Editing an antibody Fv against a MazG-like protein

The binder covers a mostly helical surface on the target, an NTP pyrophosphohydrolase MazG-like domain-containing protein from Bacillales. Aromatic and aliphatic side chains share this surface with several glutamates and aspartates. All structures here are generated by a model, and the effects on binding are predicted from them rather than measured.

Target sequence: MNLGHFQQYVQEFCKEKGFEDVTDEQRYLYLMSEVGEVSDALLKLQFAGEDKKTDIRDNLGHELFDVIWNAVEIANRHDIDLTKSFEEKMKINHGREW

Starting Fv: VH: QVQLVQSGAEVKKPGSSVKVSCKASGDTLRSRLTSWVRQAPGQGLEWMGGIIMFAGYANYAPKFQDTVTITADKSTNTVYMEMRSLRSEDTAVYYCASVRLKLYSFEGLNPWGQGTLVTVSS VL: QSALTQPASVSGSPGQSITISCTGTSSNIGKYDFVSWYQQHPGKAPKLMIFDVSNRPSGVSNRFSGSKSGNTASLTISGLQVEDEADYYCSSYNPATFSVVFGGGTKLTVL

Predicted structure:
């Protein structure tokens, strides 16, 4: 699965589930909530005993997926081709003096 | 495992106001939707409204829009519900309950606070 | 009137299966799969039994199951036990308004 296929999958899922009437403001709140969950998972990982770390990392992976899902939803709502955006940004970054 | 602990029972006169607190321990309410739900004696559950703590964004059922204010204090991990212009019909147990905020899933209100009895009588 | 319609009461004998219905509209139950069920014993806070139509949270017995068809959601309790005697509420979440509505509740009696 590539980024374009995933973007299309998310678009069809949201259409089938009736989420098209969720506004930009509401989508921002859903996105920021998932970012908060990532932050919480990173903090827990920093202080966890070794016996807990596998489960915390698994949860972190799921919360990162949720952030990506929400970002893709915003892109779809605004007709942004993320593959194109990625390629353009990578070209810009390769030309940058670091 | 988050736990919700609410402030104690209150006895109020008609026309006054009440402010009930809901404090979380064990995890943060920051990225959660925290709701207030009331239950009059012998009656069912009635959703009053909720707040998304990190944003301070509150939404209310139409019946409560003009009399209820829900607020949050991130530093104390506490959500508040204030109801104004109390009537005897507002005698009820008031619960807080929370859920993680996700677009594609609603994992249900869990956990619930223990409830706060508010009695409104003259 | 509750936004979601449930029967006022249902009854069953130990060991039997019972089903509680929850009827909404094409704007709630019929639109979103965000249906939850709560159990409430007298004097206690509600307990989440089912979410997203059919999912059980950790620690809830597999005797509890949920389903949805059209505008009607259903909670089924198999192998009925005396401790299942409680009030049961369905609910629907609207992701576009961050709002919840409850059914009127169903009293389950175990005879």
């Amino acid at each position: 699965m590539n980024l374009g296929h995933f973007q299309q999958y998310v678009q069809e899922f949201c259409k089938e589930k009736g989420f098209e009437d969720v506004t930009d403001e509401q989508r921002y709140l859903y996105l920021m909530s998932e970012v908060g969950e990532v932050s919480d998972a990173l903090l827990k990982l920093q202080f966890a005993g070794e016996d807990k770390k596998t489960d915390i990392r698994d949860n972190l992976g799921h919360e990162l997926f949720d952030v990506i899902w929400n970002a893709v939803e915003i892109a779809n709502r605004h007709d942004i081709d993320l593959t194109k955006s990625f390629e353009e940004k990578m070209k810009i970054n390769h030309g940058r003096e670091w | 495992q988050v736990q919700l602990v609410q402030s104690g029972a209150e006895v109020k006169k008609p026309g006054s106001s009440v402010k009930v607190s809901c404090k979380a321990s064990g995890d943060t309410l920051r990225s959660r939707l925290t709701s207030w739900v009331r239950q009059a004696p012998g009656q069912g559950l009635e959703w009053m409204g909720g707040i998304i703590m990190f944003a301070g964004y509150a939404n209310y059922a139409p019946k409560f829009q003009d009399t209820v204010t829900i607020t949050a204090d991130k530093s104390t991990n506490t959500v508040y519900m204030e109801m104004r212009s109390l009537r005897s019909e507002d005698t009820a147990v008031y619960y807080c309950a929370s859920v993680r905020l996700k677009l594609y899933s609603f994992e249900g209100l869990n956990p619930w606070g223990q409830g706060t009895l508010v009695t409104v009588s003259s | 009137q509750s936004a979601l319609t449930q029967p006022a009461s249902v009854s069953g004998s130990p060991g039997q299966s019972i089903t509680i219905s929850c009827t909404g509209t094409s704007s709630n139950i019929g639109k979103y799969d965000f249906v939850s069920w709560y159990q409430q014993h007298p004097g206690k806070a509600p307990k989440l039994m089912i979410f997203d139509v059919s999912n059980r949270p950790s620690g809830v017995s597999n005797r509890f199951s949920g389903s949805k068809s059209g505008n009607t959601a259903s909670l089924t309790i198999s192998g009925l036990q005396v401790e299942d005697e409680a009030d049961y509420y369905c609910s629907s979440y609207n992701p576009a308004t961050f709002s919840v509505v409850f059914g009127g509740g169903t009293k389950l009696t175990v005879l």

Binder residues are marked heavy or light, and all others belong to the target. Numbering is sequential along each chain and follows no antibody scheme. Each candidate is made from, and compared with, the best design so far, initially the starting Fv.

The first candidate combines heavy I52F, light D33N and light T97N. Heavy Ile52 in CDR-H2 grazes Leu29, light Asp33 in CDR-L1 forms a salt bridge with Lys17, and light Thr97 in CDR-L3 just reaches Gln26. The predicted outcome is a large loss of binding. The new ring lies against Leu29, Met32 and Ser33, but heavy Phe54 loses two of those partners, and the Lys17 bridge disappears. Competition between the rings and the missing charge pair may both contribute.

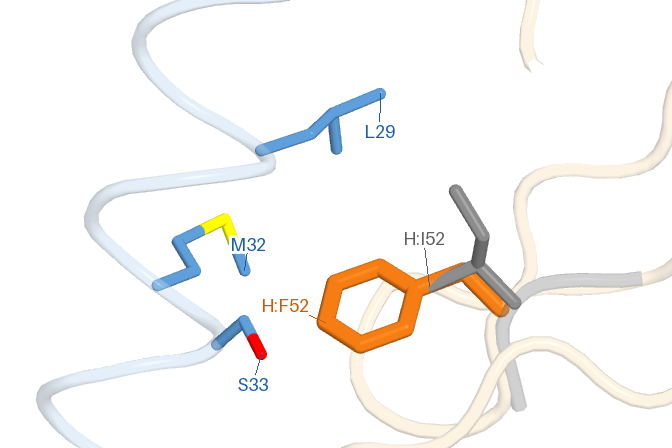
Heavy I52F is shown with the old side chain in gray, the new one in orange, and target Leu29, Met32 and Ser33 in blue. Dashes in these pictures mark polar contacts in a single prediction; the text goes by what most predictions agree on, which may be fewer bonds.

Heavy A55Y enlarges a CDR-H2 residue that only brushes Leu29. Carrying this edit, the binder is expected to attach much less firmly. The tyrosine meets Tyr28 and Leu29, while heavy Ser31 loses a hydrogen bond to the Ser33 backbone and its contact with Glu37. The added bulk may shift how the neighbouring loops sit.

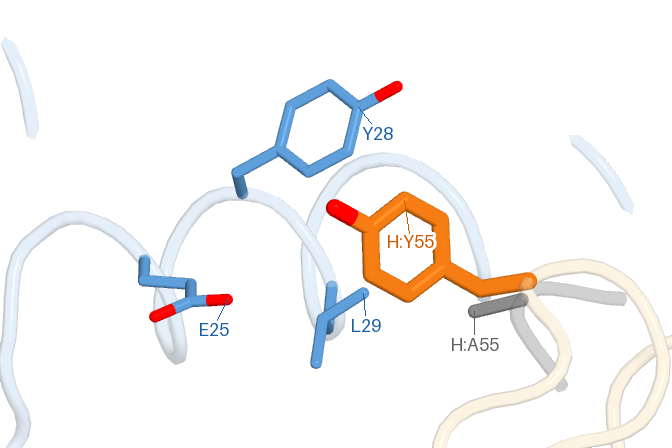
Heavy A55Y is shown beside target Glu25, Tyr28 and Leu29.

The next candidate joins heavy I52F to heavy L101F and L103F in CDR-H3. Heavy Ile52 grazes Leu29, heavy Leu101 rests on Tyr30 and Ser33, and heavy Leu103 touches Phe19, Val22, Tyr30 and Glu73. Where these edits are made, predicted affinity slips. All three rings find partners, with heavy Phe103 reaching Cys14 and Arg27, yet heavy Phe54 again loses Leu29 and Ser33. Crowding is plausible, though no one edit can be blamed.

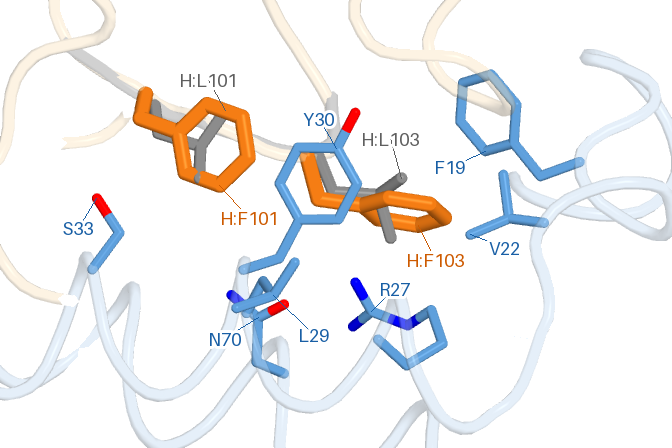
Heavy L103F and L101F appear with target Phe19, Val22, Arg27, Leu29, Tyr30 and Ser33.

Heavy R100Y and K102G in CDR-H3 come with light P95L in CDR-L3. Heavy Arg100 pairs with Glu63, heavy Lys102 bridges Glu34, Glu63 and Asp66, and light Pro95 touches Phe19 and bonds to Tyr30 through its backbone. The computed outcome is a large loss of binding. The tyrosine lies against Glu37 and the leucine adds packing with Val22 and Tyr30, but the salt bridges from both heavy positions vanish. Extra packing probably cannot make up for leaving the acidic cluster without these positive charges.

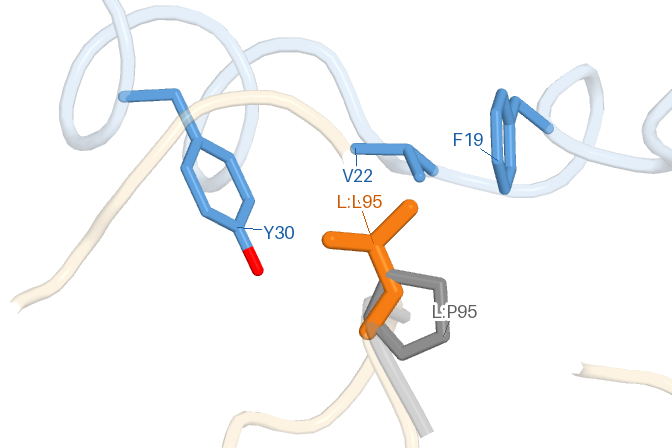
Light P95L is shown with target Phe19, Val22 and Tyr30.

Heavy R30F replaces a CDR-H1 arginine that pairs with Asp40. With this edit, the binder is predicted to attach less firmly. The phenylalanine finds no lasting partner, so the edit seems to give up a useful charge pair for little in return.

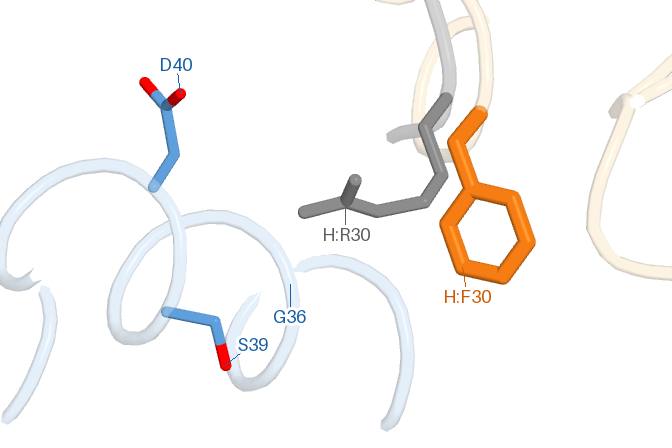
Heavy R30F appears near target Gly36, Ser39 and Asp40.

Another candidate combines heavy S31Y, L103S and Y104R. Heavy Ser31 in CDR-H1 hydrogen-bonds with Ser33 and touches Glu37. In CDR-H3, heavy Leu103 sits among Phe19, Val22, Tyr30 and Glu73, while heavy Tyr104 touches Phe13 and Trp69 and bonds to Asp66. Where these edits are made, predicted affinity climbs, and this becomes the best design so far.

Heavy Ser103 now hydrogen-bonds to Glu34 and Asn70, and heavy Arg104 forms a salt bridge with Asp66 while lying along Phe13, Phe65 and Trp69. Heavy Tyr31 reaches Gly36. Heavy Arg100 gains a bridge to Glu37 as heavy Arg30 loses its own to Asp40. A better polar match to the acidic cluster is a likely reason, though the gain belongs to the three edits together.

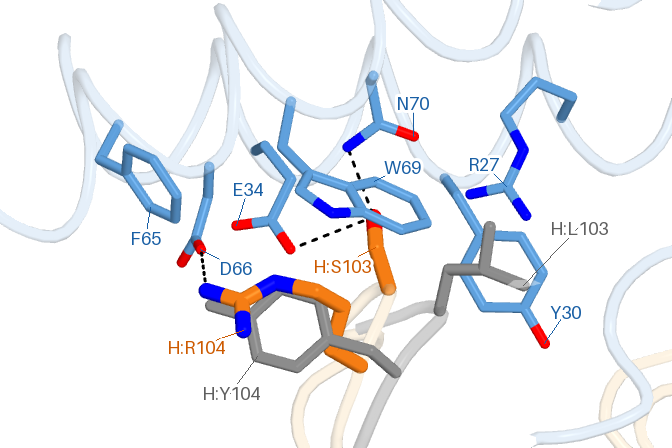
Heavy L103S and Y104R are shown with target Tyr30, Glu34, Phe65, Asp66, Trp69 and Asn70.

Heavy Y57R changes a CDR-H2 tyrosine that leans on Leu29. The predicted outcome is no real change in binding, and the edit is not kept. The arginine trades that contact for a salt bridge with Glu25, apparently of similar worth.

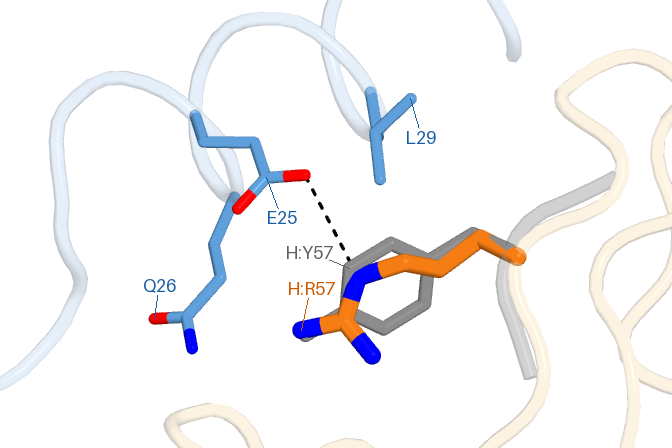
Heavy Y57R appears beside target Glu25, Gln26 and Leu29.

Heavy Y31N replaces the recently added tyrosine, which touches Ser33 and Gly36. Carrying it, the binder is expected to attach more firmly, making this the best design so far. The asparagine keeps the backbone hydrogen bond to Ser33 and the Gly36 contact but adds no partner. The contacts do not explain the gain; a smaller polar side chain may simply fit more easily against the helix.

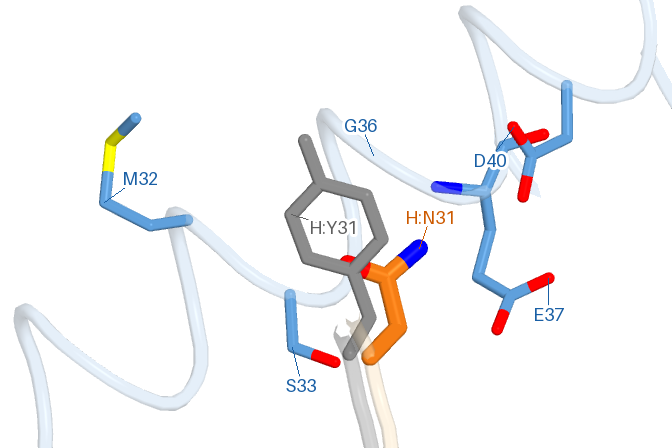
Heavy Y31N is shown with target Met32, Ser33, Gly36, Glu37 and Asp40.

Heavy Y57D and S103Y come next, with light K31R in CDR-L1. Heavy Tyr57 touches Leu29, heavy Ser103 bonds to Glu34 and Asn70, and light Lys31 pairs with Asp21. With these edits, modelled affinity falls steeply. The new tyrosine makes broad contact, including Phe19, Trp69 and Glu73, but the serine's side-chain bonds are gone. The aspartate sits near the like charge of Glu25, while the arginine keeps the Asp21 bridge. Repulsion and lost hydrogen bonds are both plausible costs.

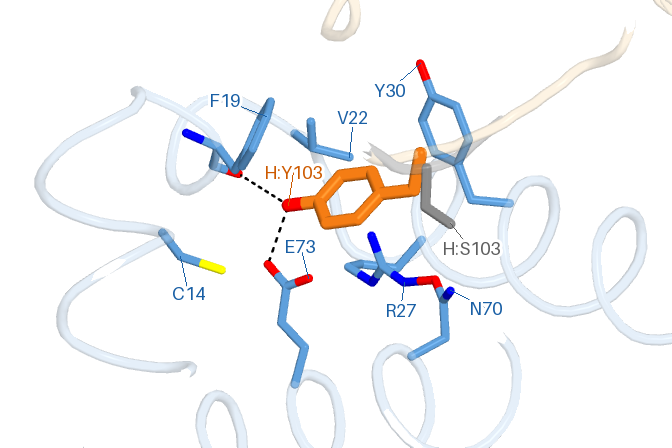
Heavy S103Y appears among target Phe19, Val22, Arg27, Tyr30, Asn70 and Glu73.

The following candidate carries heavy L101V, heavy K102H and light F98I. Heavy Leu101 rests on Tyr30 and Ser33, heavy Lys102 bridges the acidic cluster, and light Phe98 in CDR-L3 covers Gln26, Leu29 and Tyr30. The predicted outcome is a loss of binding. The valine keeps the leucine's partners, but the histidine engages only Asp66, the isoleucine touches only Gln26, and heavy Ser103 lets go of Glu34. Histidine, shorter and mostly neutral, is probably a poor substitute for lysine, although its share is not isolated.

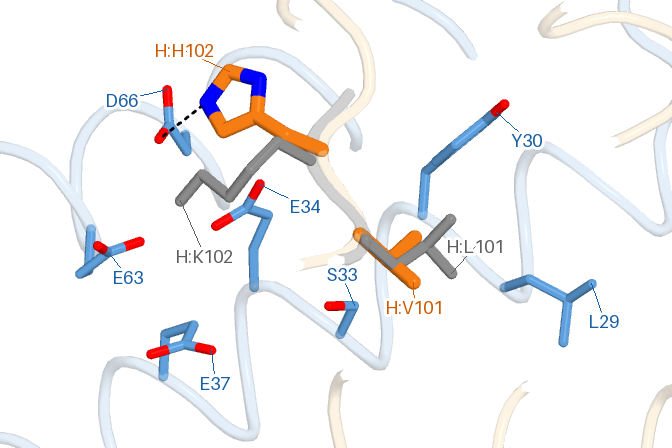
Heavy K102H and L101V are shown with target Tyr30, Ser33, Glu34, Glu63 and Asp66.

Heavy R104W is combined with light K31W and P95I. Heavy Arg104 pairs with Asp66 beside the aromatic patch, light Lys31 pairs with Asp21, and the backbone of light Pro95 bonds to Tyr30. Carrying these edits, the binder is predicted to attach far less firmly. Heavy Trp104 keeps the aromatic contacts but loses Asp66, light Trp31 touches Gly18 and hydrogen-bonds to Asp21, and light Ile95 adds nonpolar contacts. Losing the charge pairs may outweigh the added packing.

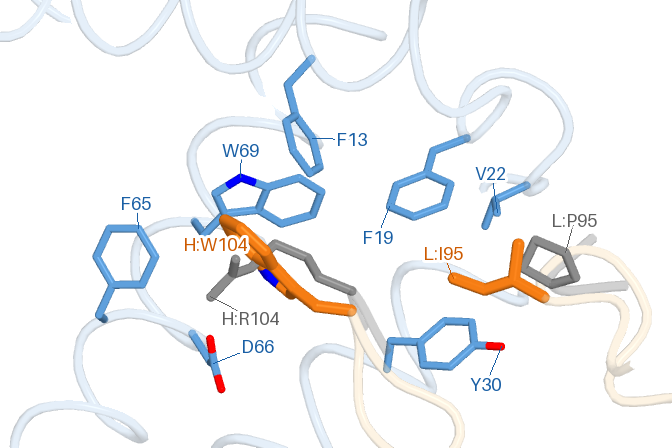
Heavy R104W and light P95I appear with target Phe13, Phe19, Val22, Tyr30, Phe65, Asp66 and Trp69.

Light F98Y adds a hydroxyl to the ring covering Gln26, Leu29 and Tyr30. Where this edit is made, computed affinity slips. The tyrosine keeps those partners and gains a hydrogen bond to the Gln26 backbone, so the contacts alone do not account for the loss. Stripping water from the hydroxyl may cost more than the bond returns.

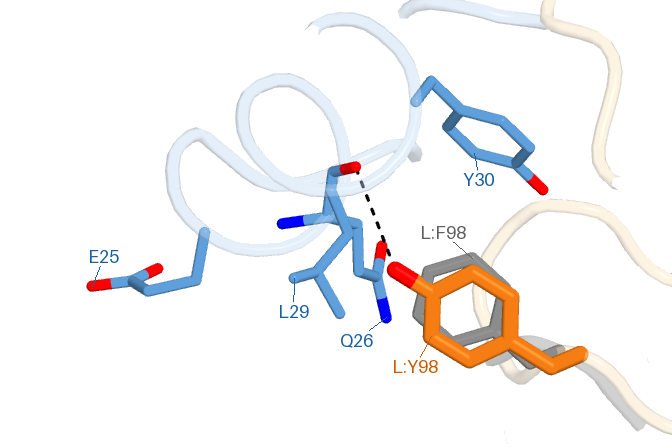
Light F98Y is shown beside target Glu25, Gln26, Leu29 and Tyr30.

Heavy N31M, Y57D and R104E alter all three heavy CDRs. Heavy Asn31 contacts Ser33 and Gly36, heavy Tyr57 touches Leu29, and heavy Arg104 pairs with Asp66. The modelled outcome is a large loss of binding. The glutamate bonds to Trp69 but lies close to Glu34 and Asp66, while the methionine and aspartate hardly reach the target. Charge repulsion probably compounds the loss of contacts.

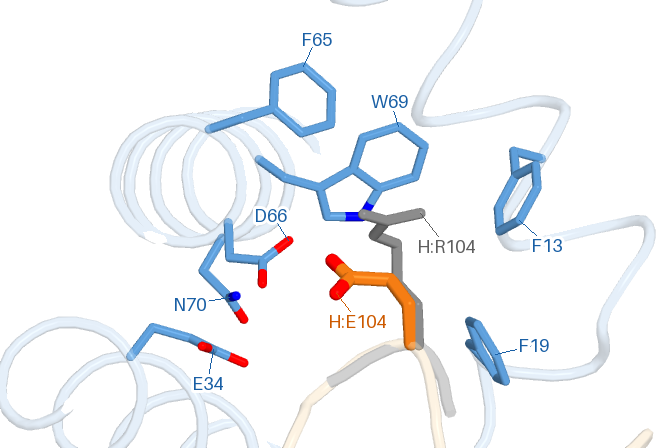
Heavy R104E appears with target Phe13, Glu34, Phe65, Asp66 and Trp69.

Heavy L101I swaps the leucine against Tyr30 and Ser33 for its isomer. With this edit, the binder is expected to attach less firmly. Both partners and the backbone bond to Ser33 remain, leaving no obvious cause. Branching next to the backbone may suit this site poorly, which would also fit the earlier valine candidate.

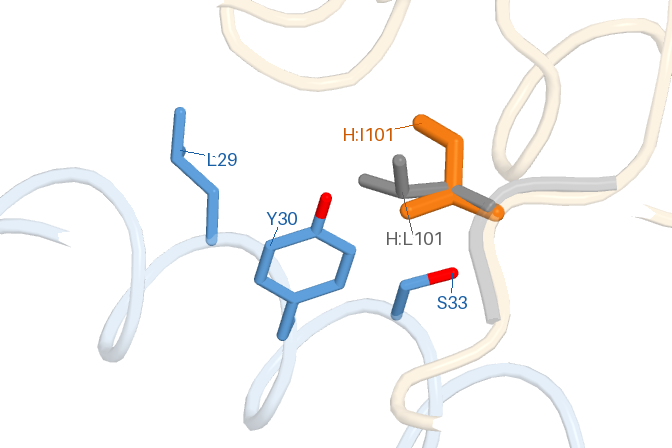
Heavy L101I is shown with target Leu29, Tyr30 and Ser33.

Light F98L removes the ring that lies over Gln26, Leu29 and Tyr30. Here predicted affinity is preserved, and the best design so far stays as it is. The leucine holds Gln26 and Tyr30, while heavy Leu101 picks up Leu29. This suggests that nonpolar contact matters more here than aromatic character.

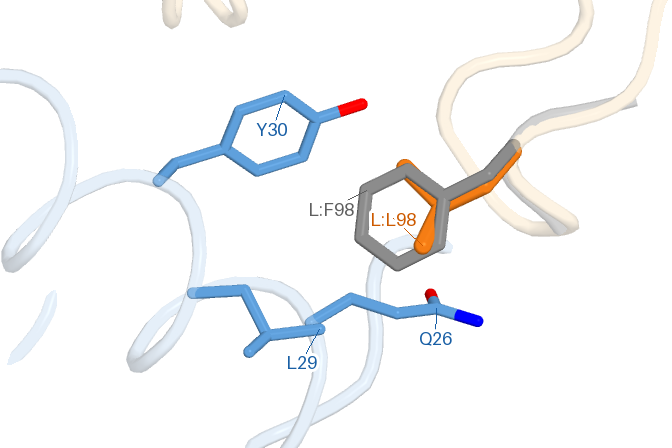
Light F98L appears beside target Gln26, Leu29 and Tyr30.

Heavy R104H replaces the arginine that bridges to Asp66 and touches Phe13, Phe65 and Trp69. The computed outcome is no real change in binding, so the arginine stays. The histidine rests on Phe13 and Trp69 and hydrogen-bonds to Asp66 and Trp69. A full positive charge appears dispensable if the side chain still offers both packing and a bond to Asp66.

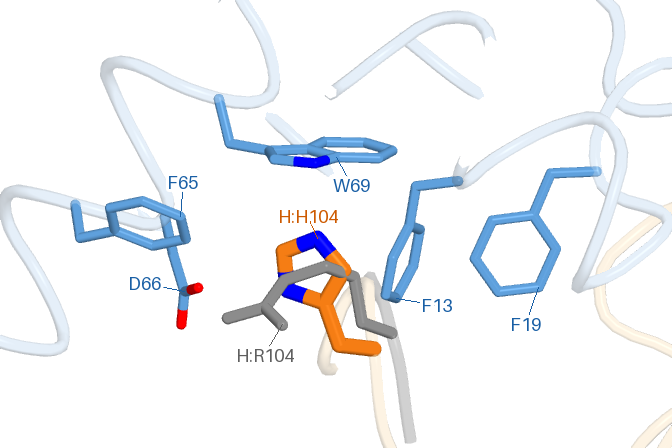
Heavy R104H is shown with target Phe13, Phe19, Phe65, Asp66 and Trp69.

Heavy F54L shrinks the CDR-H2 side chain that spans Leu29, Met32 and Ser33. Carrying it, the binder is predicted to attach less firmly. The leucine reaches only Met32, which suggests that the breadth of the ring is needed to cover this stretch of helix.

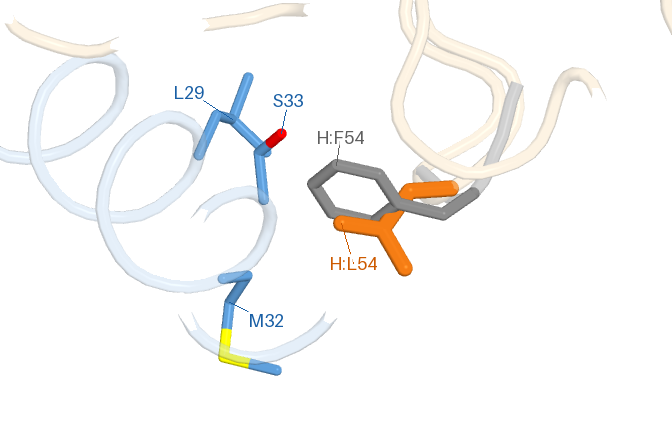
Heavy F54L appears against target Leu29, Met32 and Ser33.

Heavy S103I replaces the serine that touches Tyr30 and bonds to Glu34 and Asn70. Where this edit is made, predicted affinity drops sharply. The isoleucine contacts Arg27, Tyr30 and Asn70, but the hydrogen bonds vanish, including the one from the backbone. A branched nonpolar group probably leaves these polar partners unsatisfied, which supports a role for the serine in the earlier gain.

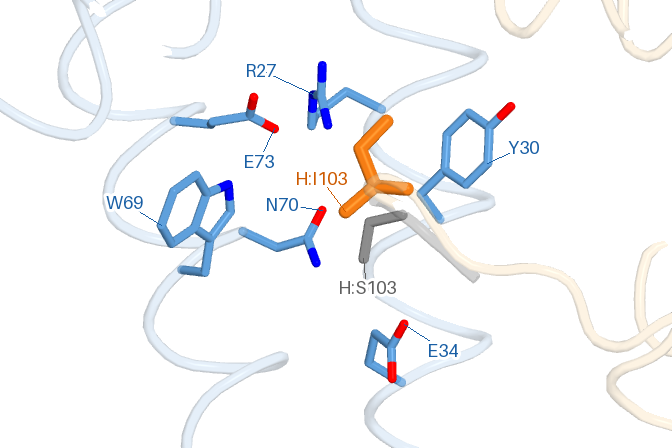
Heavy S103I is shown among target Arg27, Tyr30, Glu34, Trp69, Asn70 and Glu73.

The best design overall is the candidate produced by heavy Y31N. It differs from the start by heavy S31N, L103S and Y104R, its predicted binding is far better, and its interface is modelled with confidence.

Final Fv: VH: QVQLVQSGAEVKKPGSSVKVSCKASGDTLRNRLTSWVRQAPGQGLEWMGGIIMFAGYANYAPKFQDTVTITADKSTNTVYMEMRSLRSEDTAVYYCASVRLKSRSFEGLNPWGQGTLVTVSS VL: QSALTQPASVSGSPGQSITISCTGTSSNIGKYDFVSWYQQHPGKAPKLMIFDVSNRPSGVSNRFSGSKSGNTASLTISGLQVEDEADYYCSSYNPATFSVVFGGGTKLTVL

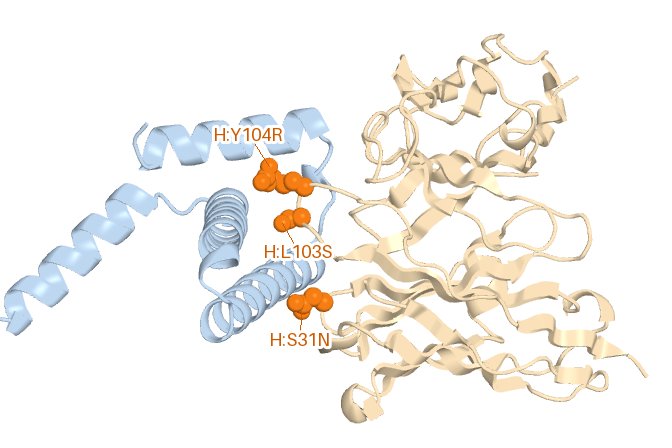
The final complex shows the target in pale blue and the binder in pale orange, with the heavy S31N, L103S and Y104R side chains as orange spheres.

The predictions favor a CDR-H3 that meets the target's acids with positive charges and hydrogen bond donors. Heavy Arg100 pairs with Glu37 and Glu63, and heavy Lys102 with Glu34, Glu63 and Asp66, although neither is edited alone. Heavy position 103 does best with a small polar serine bonding to Glu34 and Asn70. Heavy position 104 accepts arginine or histidine, each linking Asp66 to the aromatic patch. In CDR-H1, asparagine is favored over tyrosine at heavy position 31, and arginine over phenylalanine at heavy position 30, whose bridge to Asp40 is present again in the final model.

From Gln26 to Ser33, the predictions favor nonpolar side chains of particular shapes: phenylalanine at heavy 54, leucine at heavy 101, and phenylalanine or leucine at light 98. Heavy position 57 takes tyrosine or arginine equally well. The salt bridges from light Lys31 and light Asp33 look worth keeping, on the evidence of combined edits only. The computed losses argue against added bulk at heavy 52 and 55, large side chains at heavy 103, a hydroxyl on light Phe98, and acids at heavy 57 or 104, though heavy 52 and the acids are also tested only in combination. Above all, they disfavor trading away polar bonds to Glu34, Glu63, Asp66 and Asn70 for more hydrophobic contact.